Reshaping a helical minibinder against a PaaI family thioesterase

The target, a PaaI family thioesterase from the Terrabacteria group: MRDVEESRRSGMWANLGARLTSEEEGLATVEACLTVERHGFSAGGAPFVHGGALAALADMAVASAAMTLAGPDQTIATVDLRVEYLRSATPGRLIADAQVRQRTNRLCFAQASVRQEDGTLVVEARSVLAYVRSPET

The starting binder, 80 residues long: SSSFSFESEEESEERKKERDELLEKLDELYDQLWDMMERIRRNGGGNEGDEEEERELWEQLRELIREPEEMLDKEEEEEQ

In silico complex, binder last:
Amino acid sequence: MRDVEESRRSGMWANLGARLTSEEEGLATVEACLTVERHGFSAGGAPFVHGGALAALADMAVASAAMTLAGPDQTIATVDLRVEYLRSATPGRLIADAQVRQRTNRLCFAQASVRQEDGTLVVEARSVLAYVRSPET
Amino acid sequence: SSSFSFESEEESEERKKERDELLEKLDELYDQLWDMMERIRRNGGGNEGDEEEERELWEQLRELIREPEEMLDKEEEEEQ
């Protein structure tokens, strides 16, 4: 389906520098190299990643995982995203791993963890997504 | 009791039934919400009655979607 691949080349994916690096049924990994210039700030001479960028990465991951279970005529829309910021993140490669926890006919309950390249957990997220009918292609 | 790690089949089936009923309610609620959102979108914003109904449906959904997450958290803790 062109719509899924085209969405992943949208402005937000490109602006974040995000790529889907792995997917299986109900699972997805999205990675991005986040920079202080585009996605962060400096405080006290140290660089940090903005929480909004981490939330976007988590959202992309849970949406990708939910999309693996979508029917051929379905796409997804996020209903709810809740993010817990556990530790400050520094610029570099961030990895979001997402999994679907429960699916119904209409909804998907998913979670994601965002880690720095060294494995430090910086974000935990939970999301509810809806499966909606794709426009005709 | 705890050394057996045994839950009756009746208790397990009751929990599954409660979860399935909640999930079915959520599916129905989202169907109503989707139909309302589509009606409002087609009408360029809808009327005040439609917008109030949409807000009420969103409130109901927001309150109910947390329960399945709590159930899943509990189940995952018990499996560990």
């Amino acid at each position: 389906m062109r719509d899924v691949e085209e969405s992943r080349r949208s402005g937000m994916w490109a602006n974040l520098g995000a790529r889907l690096t792995s997917e299986e049924e109900g699972l997805a990994t999205v990675e991005a190299c986040l920079t202080v210039e585009r996605h962060g700030f400096s405080a006290g001479g140290a660089p940090f990643v903005h929480g909004g960028a981490l939330a976007a990465l988590a959202d992309m991951a849970v949406a990708s995982a939910a999309m693996t279970l979508a029917g051929p005529d379905q796409t997804i829309a996020t209903v709810d995203l809740r993010v817990e910021y556990l530790r400050s993140a520094t610029p570099g490669r961030l990895i979001a791993d997402a999994q679907v926890r429960q699916r119904t006919n209409r909804l998907c309950f998913a979670q994601a963890s965002v880690r720095q390249e060294d494995g430090t957990l910086v974000v935990e997220a939970r999301s509810v997504l809806a499966y909606v009918r794709s426009p005709e292609t | 009791s705890s050394s057996f790690s045994f839950e009756s089949e009746e208790e397990s089936e009751e929990r599954k039934k409660e979860r399935d009923e909640l999930l079915e309610k959520l599916d129905e609620l989202y169907d109503q919400l989707w139909d309302m959102m589509e009606r409002i979108r087609r009408n360029g914003g809808g009327n005040e009655g439609d917008e109030e109904e949409e807000r009420e449906l969103w409130e109901q959904l927001r309150e109910l979607i947390r329960e399945p997450e709590e159930m899943l958290d509990k189940e995952e803790e018990e499996e560990q």

The site was a stretch of the target's sheet with an adjoining loop, Thr104 to Arg106. Its nonpolar side chains, Val79, Leu107, Phe109, Val128, Ala130 and Val132, were bordered by Asp80 and by arginines 82, 101, 106 and 126. The binder's first helix lay against the loop, and its second against the strands. All structures and outcomes here are computed predictions, and none has been checked by experiment.

Round 1 changed the binder's arginine 66 to glutamate. The arginine had rested against the target's Arg82, despite their shared positive charge. The variant was predicted to bind far more weakly, and no reliable complex emerged. Charge reversal looks attractive on paper, but the target's Asp80 may have made this spot unwelcoming to an acid.

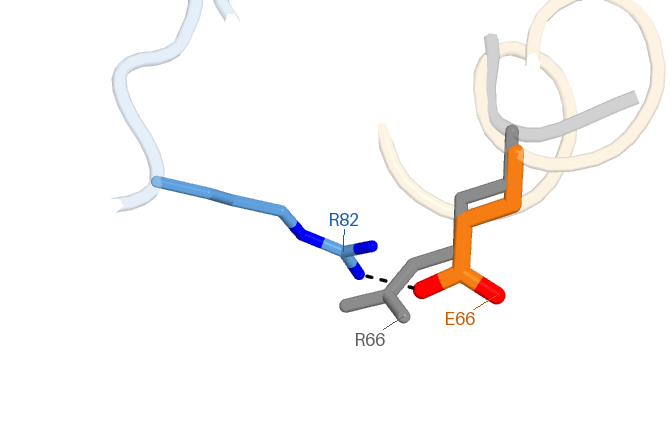
Arginine 66 to glutamate beside Arg82, with the old side chain gray, the new one orange and target residues blue. In every panel, a dashed line is a polar contact in that particular model; some don't hold up in repeat predictions, and the text doesn't count them.

Round 2 took glutamate 63, which had no persistent contact with the target, to glycine. The design was predicted to bind more tightly and became the current lead. Gly63 made no contact either. The binder's Tyr30 picked up Arg106, while its Asp27 lost a hydrogen bond to that residue's backbone and its Ile65 left Asp80. These shifts suggest a small resettling but do not explain the gain.

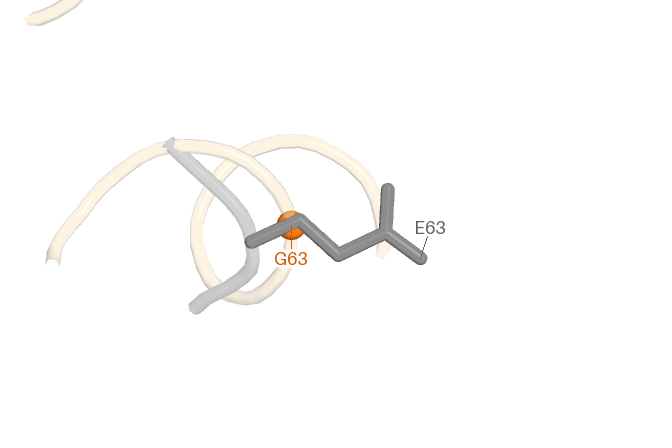
Glutamate 63 to glycine, with no target residue close enough to draw.

In round 3, leucine 23, which sat against the target's Gln102, Thr104 and Phe109, became methionine. Predicted binding was weaker. Met23 kept Gln102 and Phe109 but lost Thr104. The binder's Asp27 regained its bond to the Arg106 backbone, but its Trp58 came off Val79, so the longer side chain may have nudged the binder out of position.

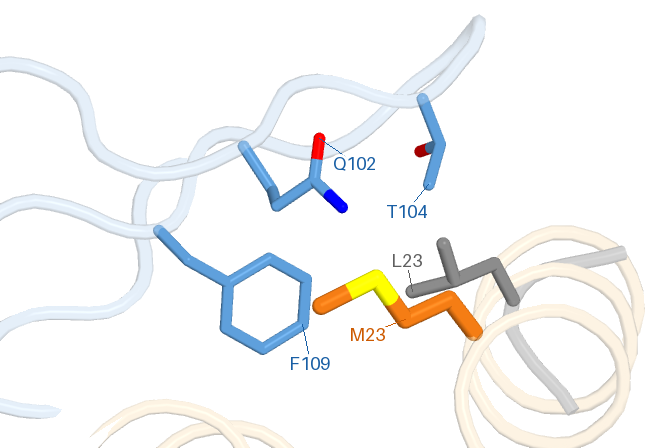
Leucine 23 to methionine, with Gln102, Thr104 and Phe109.

Round 4 combined leucine 23 to tyrosine, at that same spot, with leucine 61 to asparagine, where the leucine only grazed the target's Val79. The pair was predicted to bind much more weakly and had no dependable placement. The ring could have crowded the loop, or the asparagine could have loosened the binder's own packing; their effects cannot be separated.

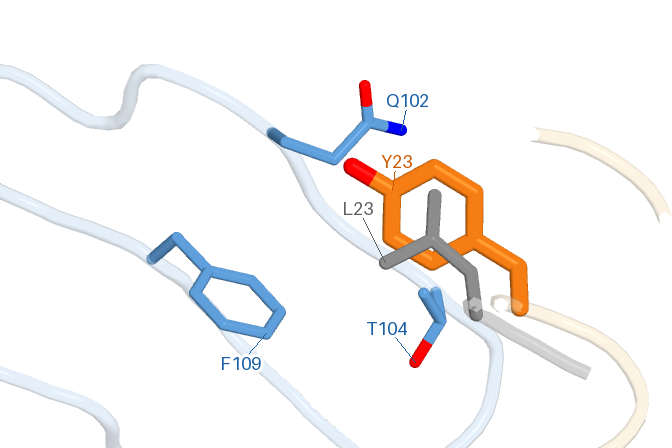
Leucine 23 to tyrosine, overlaid on the earlier pose, with Gln102, Thr104 and Phe109.

Round 5 changed aspartate 27 to proline and aspartate 73 to glutamate. Asp27 had hydrogen-bonded to the target's Thr104 and the Asn105 backbone, while Asp73 formed salt bridges with Arg101 and Arg126. Predicted binding fell sharply, leaving no trustworthy complex. Proline cannot supply those hydrogen bonds and tends to kink a helix, but either change could have been responsible.

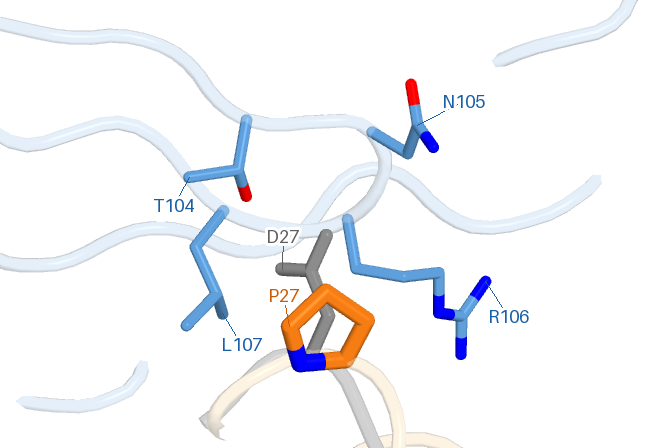
Aspartate 27 to proline, overlaid on the earlier pose, with Thr104, Asn105, Arg106 and Leu107.

Leucine 72, which leaned on the target's Arg101, was changed to asparagine in round 6. This design was expected to bind far more weakly, and its position was uncertain. An arginine offers a hydrocarbon stem as well as a charge, and a short polar amide probably covers that stem poorly.

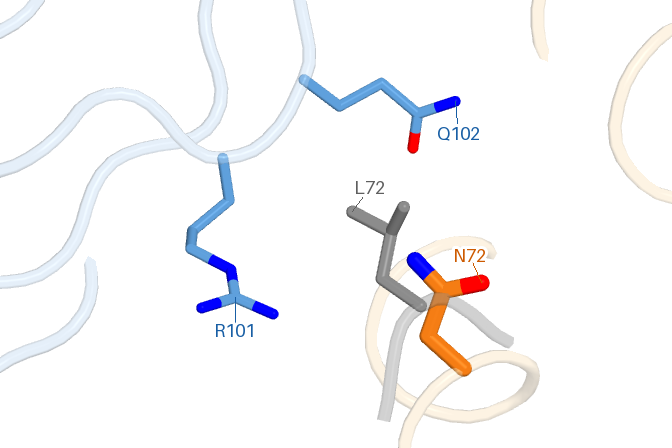
Leucine 72 to asparagine, with Arg101 and Gln102.

Round 7 paired leucine 23 to arginine, beside the target's Gln102, Thr104 and Phe109, with aspartate 73 to leucine, at the salt bridges to Arg101 and Arg126. The prediction was for much weaker binding, without a convincing docked structure. Adding a positive charge while removing a negative one plausibly suited this arginine-rich face badly, though neither change was tested alone.

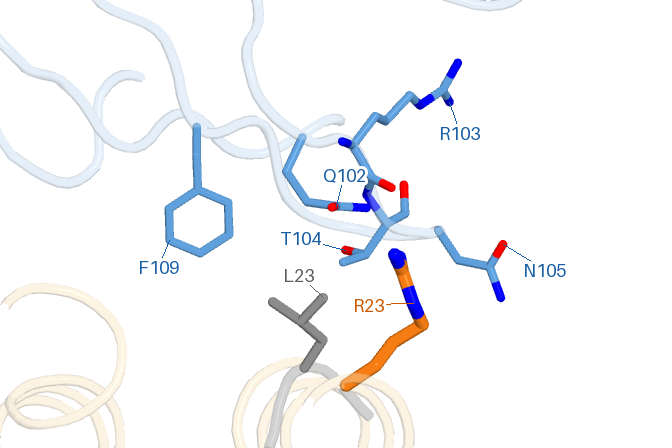
Leucine 23 to arginine, overlaid on the earlier pose, with Gln102, Arg103, Thr104, Asn105 and Phe109.

Round 8 changed serine 5 to glycine, in a binder loop with no lasting target contact. Predicted binding was essentially unchanged, and the lead stayed. The glycine was equally uninvolved in the interface.

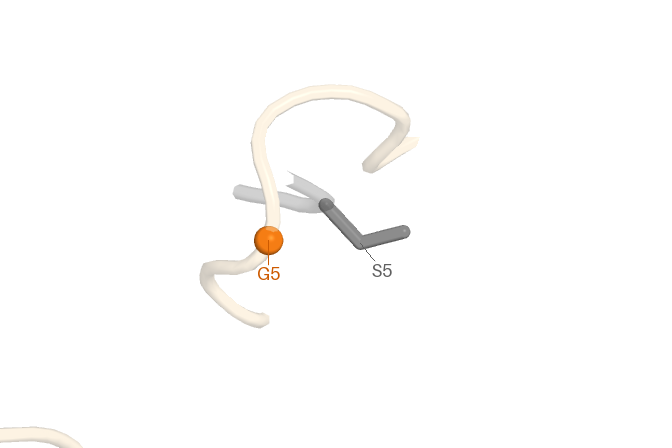
Serine 5 to glycine, with no target residue in range.

In round 9, leucine 26, which just brushed the target's Leu107 and Phe109, became lysine. The model had it binding far more weakly and could not place it reliably. Light as the contact was, a charge between the helices and this greasy patch would probably be costly to bury.

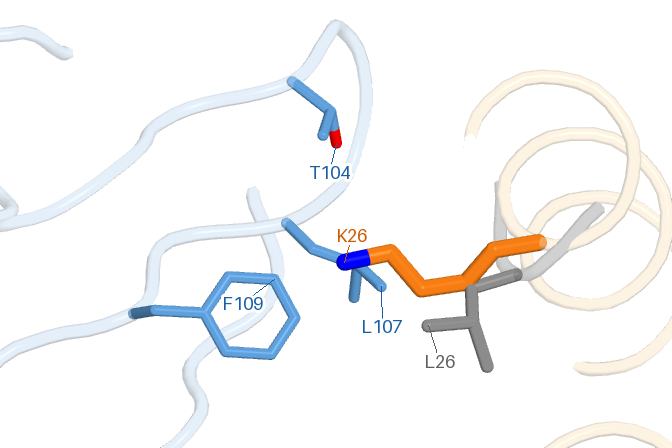
Leucine 26 to lysine, overlaid on the earlier pose, with Thr104, Leu107 and Phe109.

Round 10 changed arginine 66 to histidine. In the current lead, the arginine formed a salt bridge with the target's Asp80 while still pressing against Arg82. The variant was predicted to bind more tightly and took over as lead. His66 hydrogen-bonded to both residues and still lay against Arg82, and the binder's Glu69 gained contact with Phe109. A mostly neutral ring that can donate and accept hydrogen bonds seems suited to neighbours of opposite charge, where arginine and glutamate would each repel one.

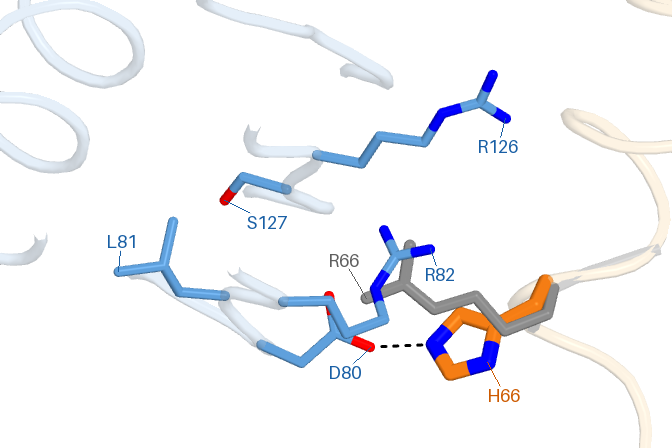
Arginine 66 to histidine, with Asp80, Leu81, Arg82, Arg126 and Ser127.

Round 11 tried aspartate 73 to glutamate alone, lengthening the acid that bridged the target's Arg101 and Arg126. It was predicted to bind far more weakly. Glu73 held Arg126 but not Arg101, and the binder's Glu69 lost Arg82 and Phe109, although Asp27 gained some contact with the loop. The extra methylene may have displaced the second helix. This change could therefore have sufficed for the loss in round 5, leaving the proline's cost unknown.

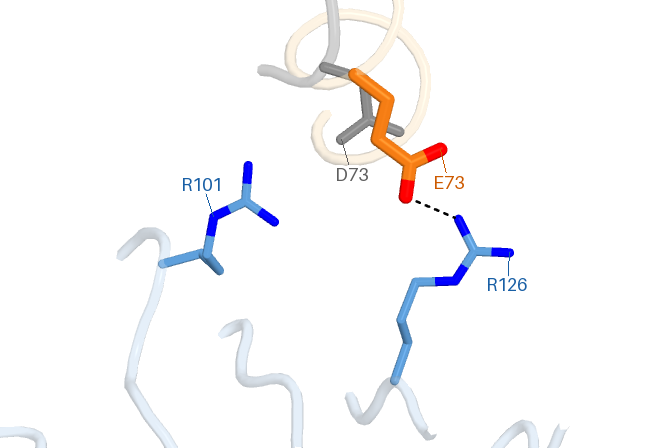
Aspartate 73 to glutamate, with Arg101 and Arg126.

Serine 1, at the binder's tip and without a stable target contact, became asparagine in round 12. The computed binding hardly moved, and the change was not kept. Asn1 found no partner either.

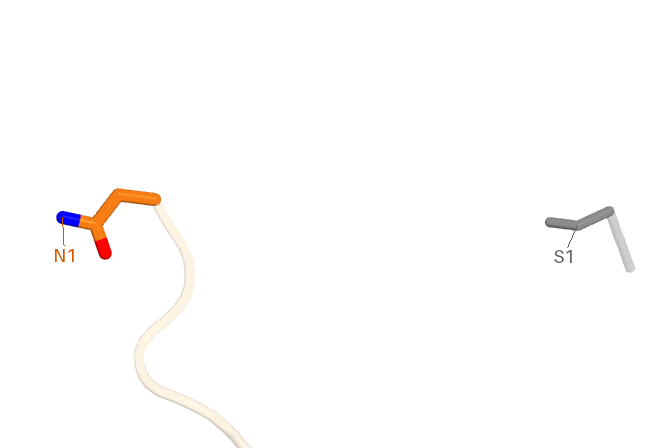
Serine 1 to asparagine, with the old binder overlaid on the new pose and no target residue in range.

Round 13 changed tryptophan 34, which covered the target's Val132, to valine. The result was predicted to bind more weakly. Val34 no longer reached Val132 and only skimmed Arg106, suggesting that this position needed size as well as hydrophobicity.

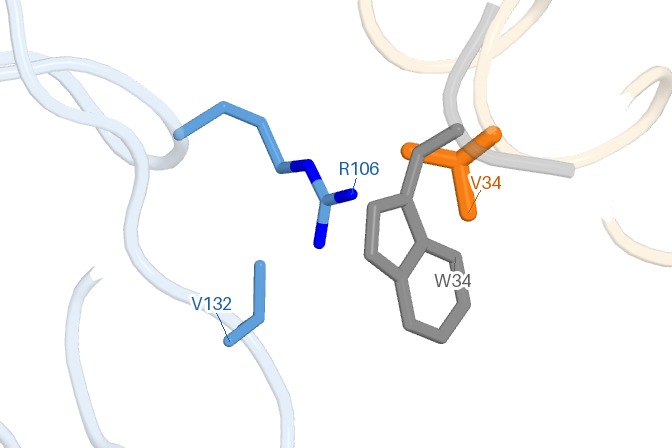
Tryptophan 34 to valine, with Arg106 and Val132.

Round 14 shortened glutamate 69 to aspartate. The glutamate had paired with the target's Arg82 and lain against Phe109. Predicted binding stayed level, so the lead remained. Asp69 gave up those contacts for a salt bridge with Arg101, and the binder's Leu72 picked up Gln102, apparently an even trade.

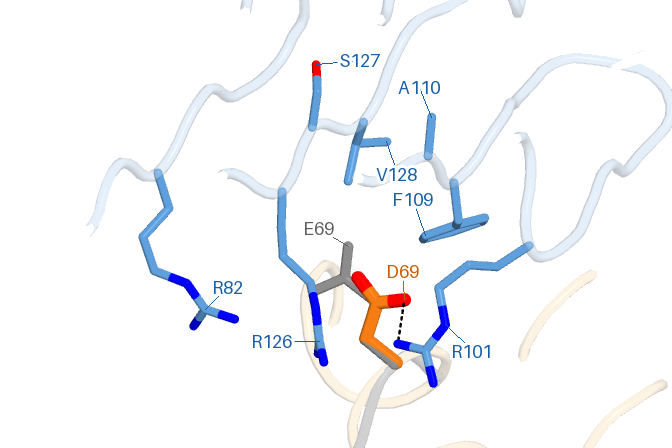
Glutamate 69 to aspartate, with Arg82, Arg101, Phe109 and Arg126 among the surrounding residues.

Round 15 changed proline 68 to methionine and glutamate 69 to tryptophan. Both old residues touched the target's Phe109, and the glutamate also bridged to Arg82. The pair was predicted to bind more tightly and became the current lead. Met68 lay against Gln102 and Phe109, and Trp69 spread over Phe109, Ala110 and Arg126. The binder's Leu26 settled onto Leu107 and Phe109, and its Asp27 onto Asn105.

Broader nonpolar coverage, perhaps helped by a more regular helix without proline, apparently outweighed the losses: the Arg82 salt bridge, His66's bond to Asp80 and packing on Arg82, and Asp73's bridge to Arg101. Neither change can be credited alone. That last loss also suggests that round 11 involved more than losing Arg101.

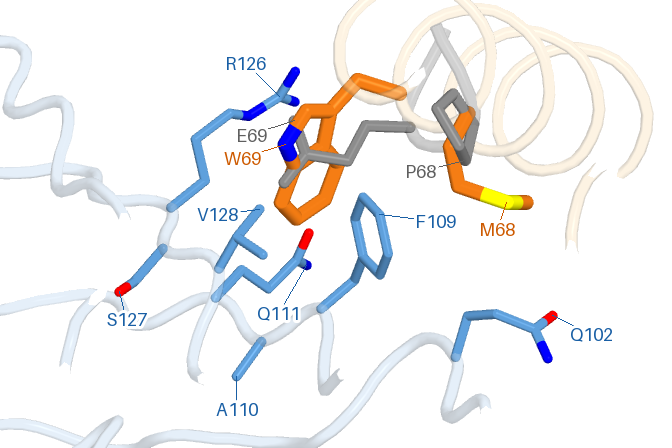
Glutamate 69 to tryptophan and proline 68 to methionine, with Gln102, Phe109, Ala110 and Arg126 among their neighbours.

In round 16, arginine 19, hydrogen-bonded to the target's Gln102, became lysine. The variant was expected to bind about as well and was not adopted. Lys19 kept the bond, and the binder's Leu72 gained Phe109; either donor seemed to serve.

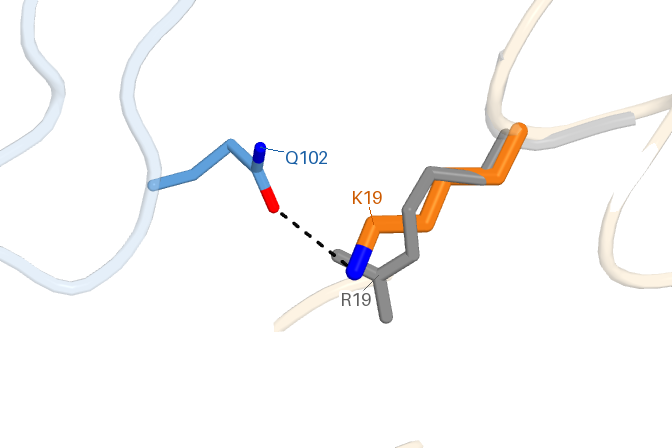
Arginine 19 to lysine, with Gln102.

Round 17 changed leucine 26, now seated on the target's Leu107 and Phe109, to phenylalanine. Weaker binding was predicted. Phe26 touched the same residues, so the contacts give no explanation, though a rigid ring may have fitted the space less comfortably.

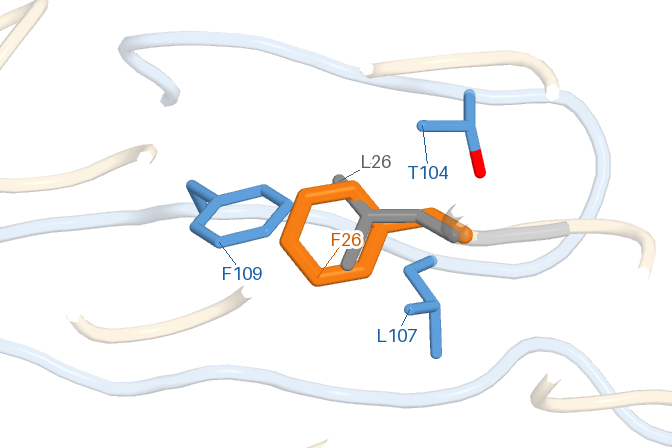
Leucine 26 to phenylalanine, with Thr104, Leu107 and Phe109.

Round 18 combined aspartate 31 to alanine with glutamate 76 to arginine. These acids had formed salt bridges with the target's Arg106 and Arg101, respectively. Predicted binding was much the same, and the lead stood. Ala31 rested against Arg106, Arg76 brought a like charge near Arg101, and the binder's Leu26 gained Thr104. The bridges may have been worth little, as is common for solvent-exposed pairs, although offsetting effects are possible.

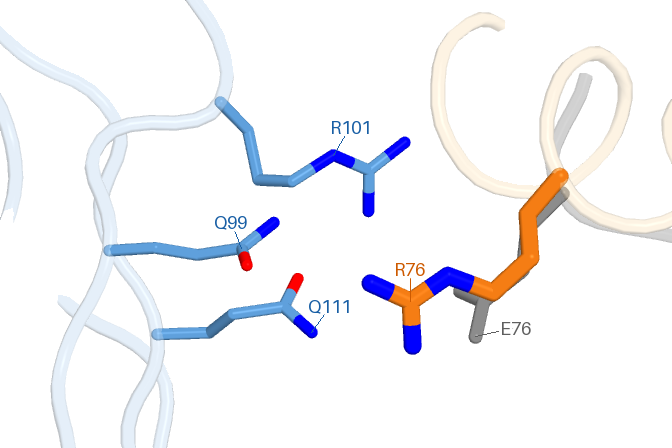
Glutamate 76 to arginine, with Gln99, Arg101 and Gln111.

Round 19 changed leucine 23, then against the target's Gln102 and Thr104, to serine, and glutamate 51, which had no regular target contact, to isoleucine. No appreciable difference in binding was predicted, and neither was retained. Ser23 kept Thr104 but lost Gln102, while Ile51 stayed off the target. Position 23 seemed to tolerate shrinking better than lengthening, though the partner change and the different lead limit that comparison.

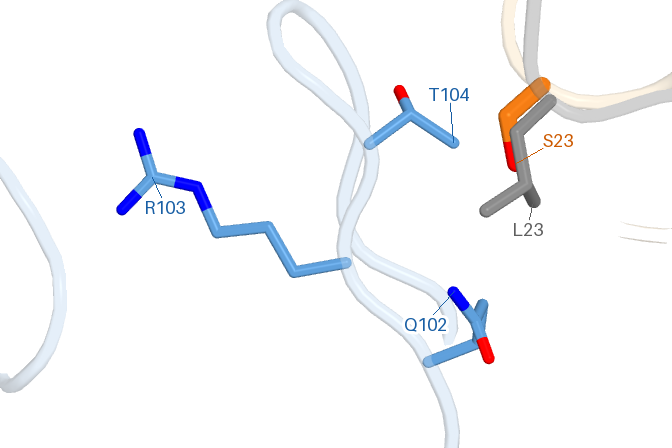
Leucine 23 to serine, with Gln102, Arg103 and Thr104.

The best design overall came from round 15, carrying Gly63, His66, Met68 and Trp69. It was predicted to bind far more tightly than the start, with a confidently modelled interface.

Its sequence: SSSFSFESEEESEERKKERDELLEKLDELYDQLWDMMERIRRNGGGNEGDEEEERELWEQLRGLIHEMWEMLDKEEEEEQ

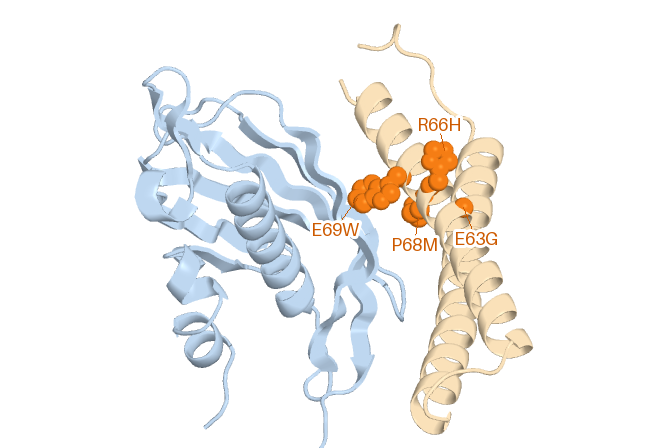
The final complex, with the target pale blue, the binder pale orange and side chains that differ from the start as orange spheres.

For this target, the predictions favor a well-fitted nonpolar centre around Phe109 and Leu107. On the binder, that meant leucine at 26 and methionine and tryptophan together at 68 and 69, with a large ring at 34 to reach Val132 and leucine at 72 against Arg101. Tyr30 on Leu107 and Ala130, Trp58 on Val79 and Ile65 on Val128 completed the surface, but were never varied.

Around that centre, the predictions favor a short acid at 73 for Arg126, a near-neutral hydrogen-bonding residue at 66 beside Asp80 and Arg82, and glycine at 63, for unclear reasons. Asp27 anchored the target's loop, though it was never changed alone, while the salt bridges from 31 and 76 looked negotiable. They argue against lysine or phenylalanine at 26, a longer side chain at 23, a small one at 34, asparagine at 72 and glutamate at 66 or 73. Even on this arginine-rich face, an acid appeared useful only where its reach and neighbours suited it.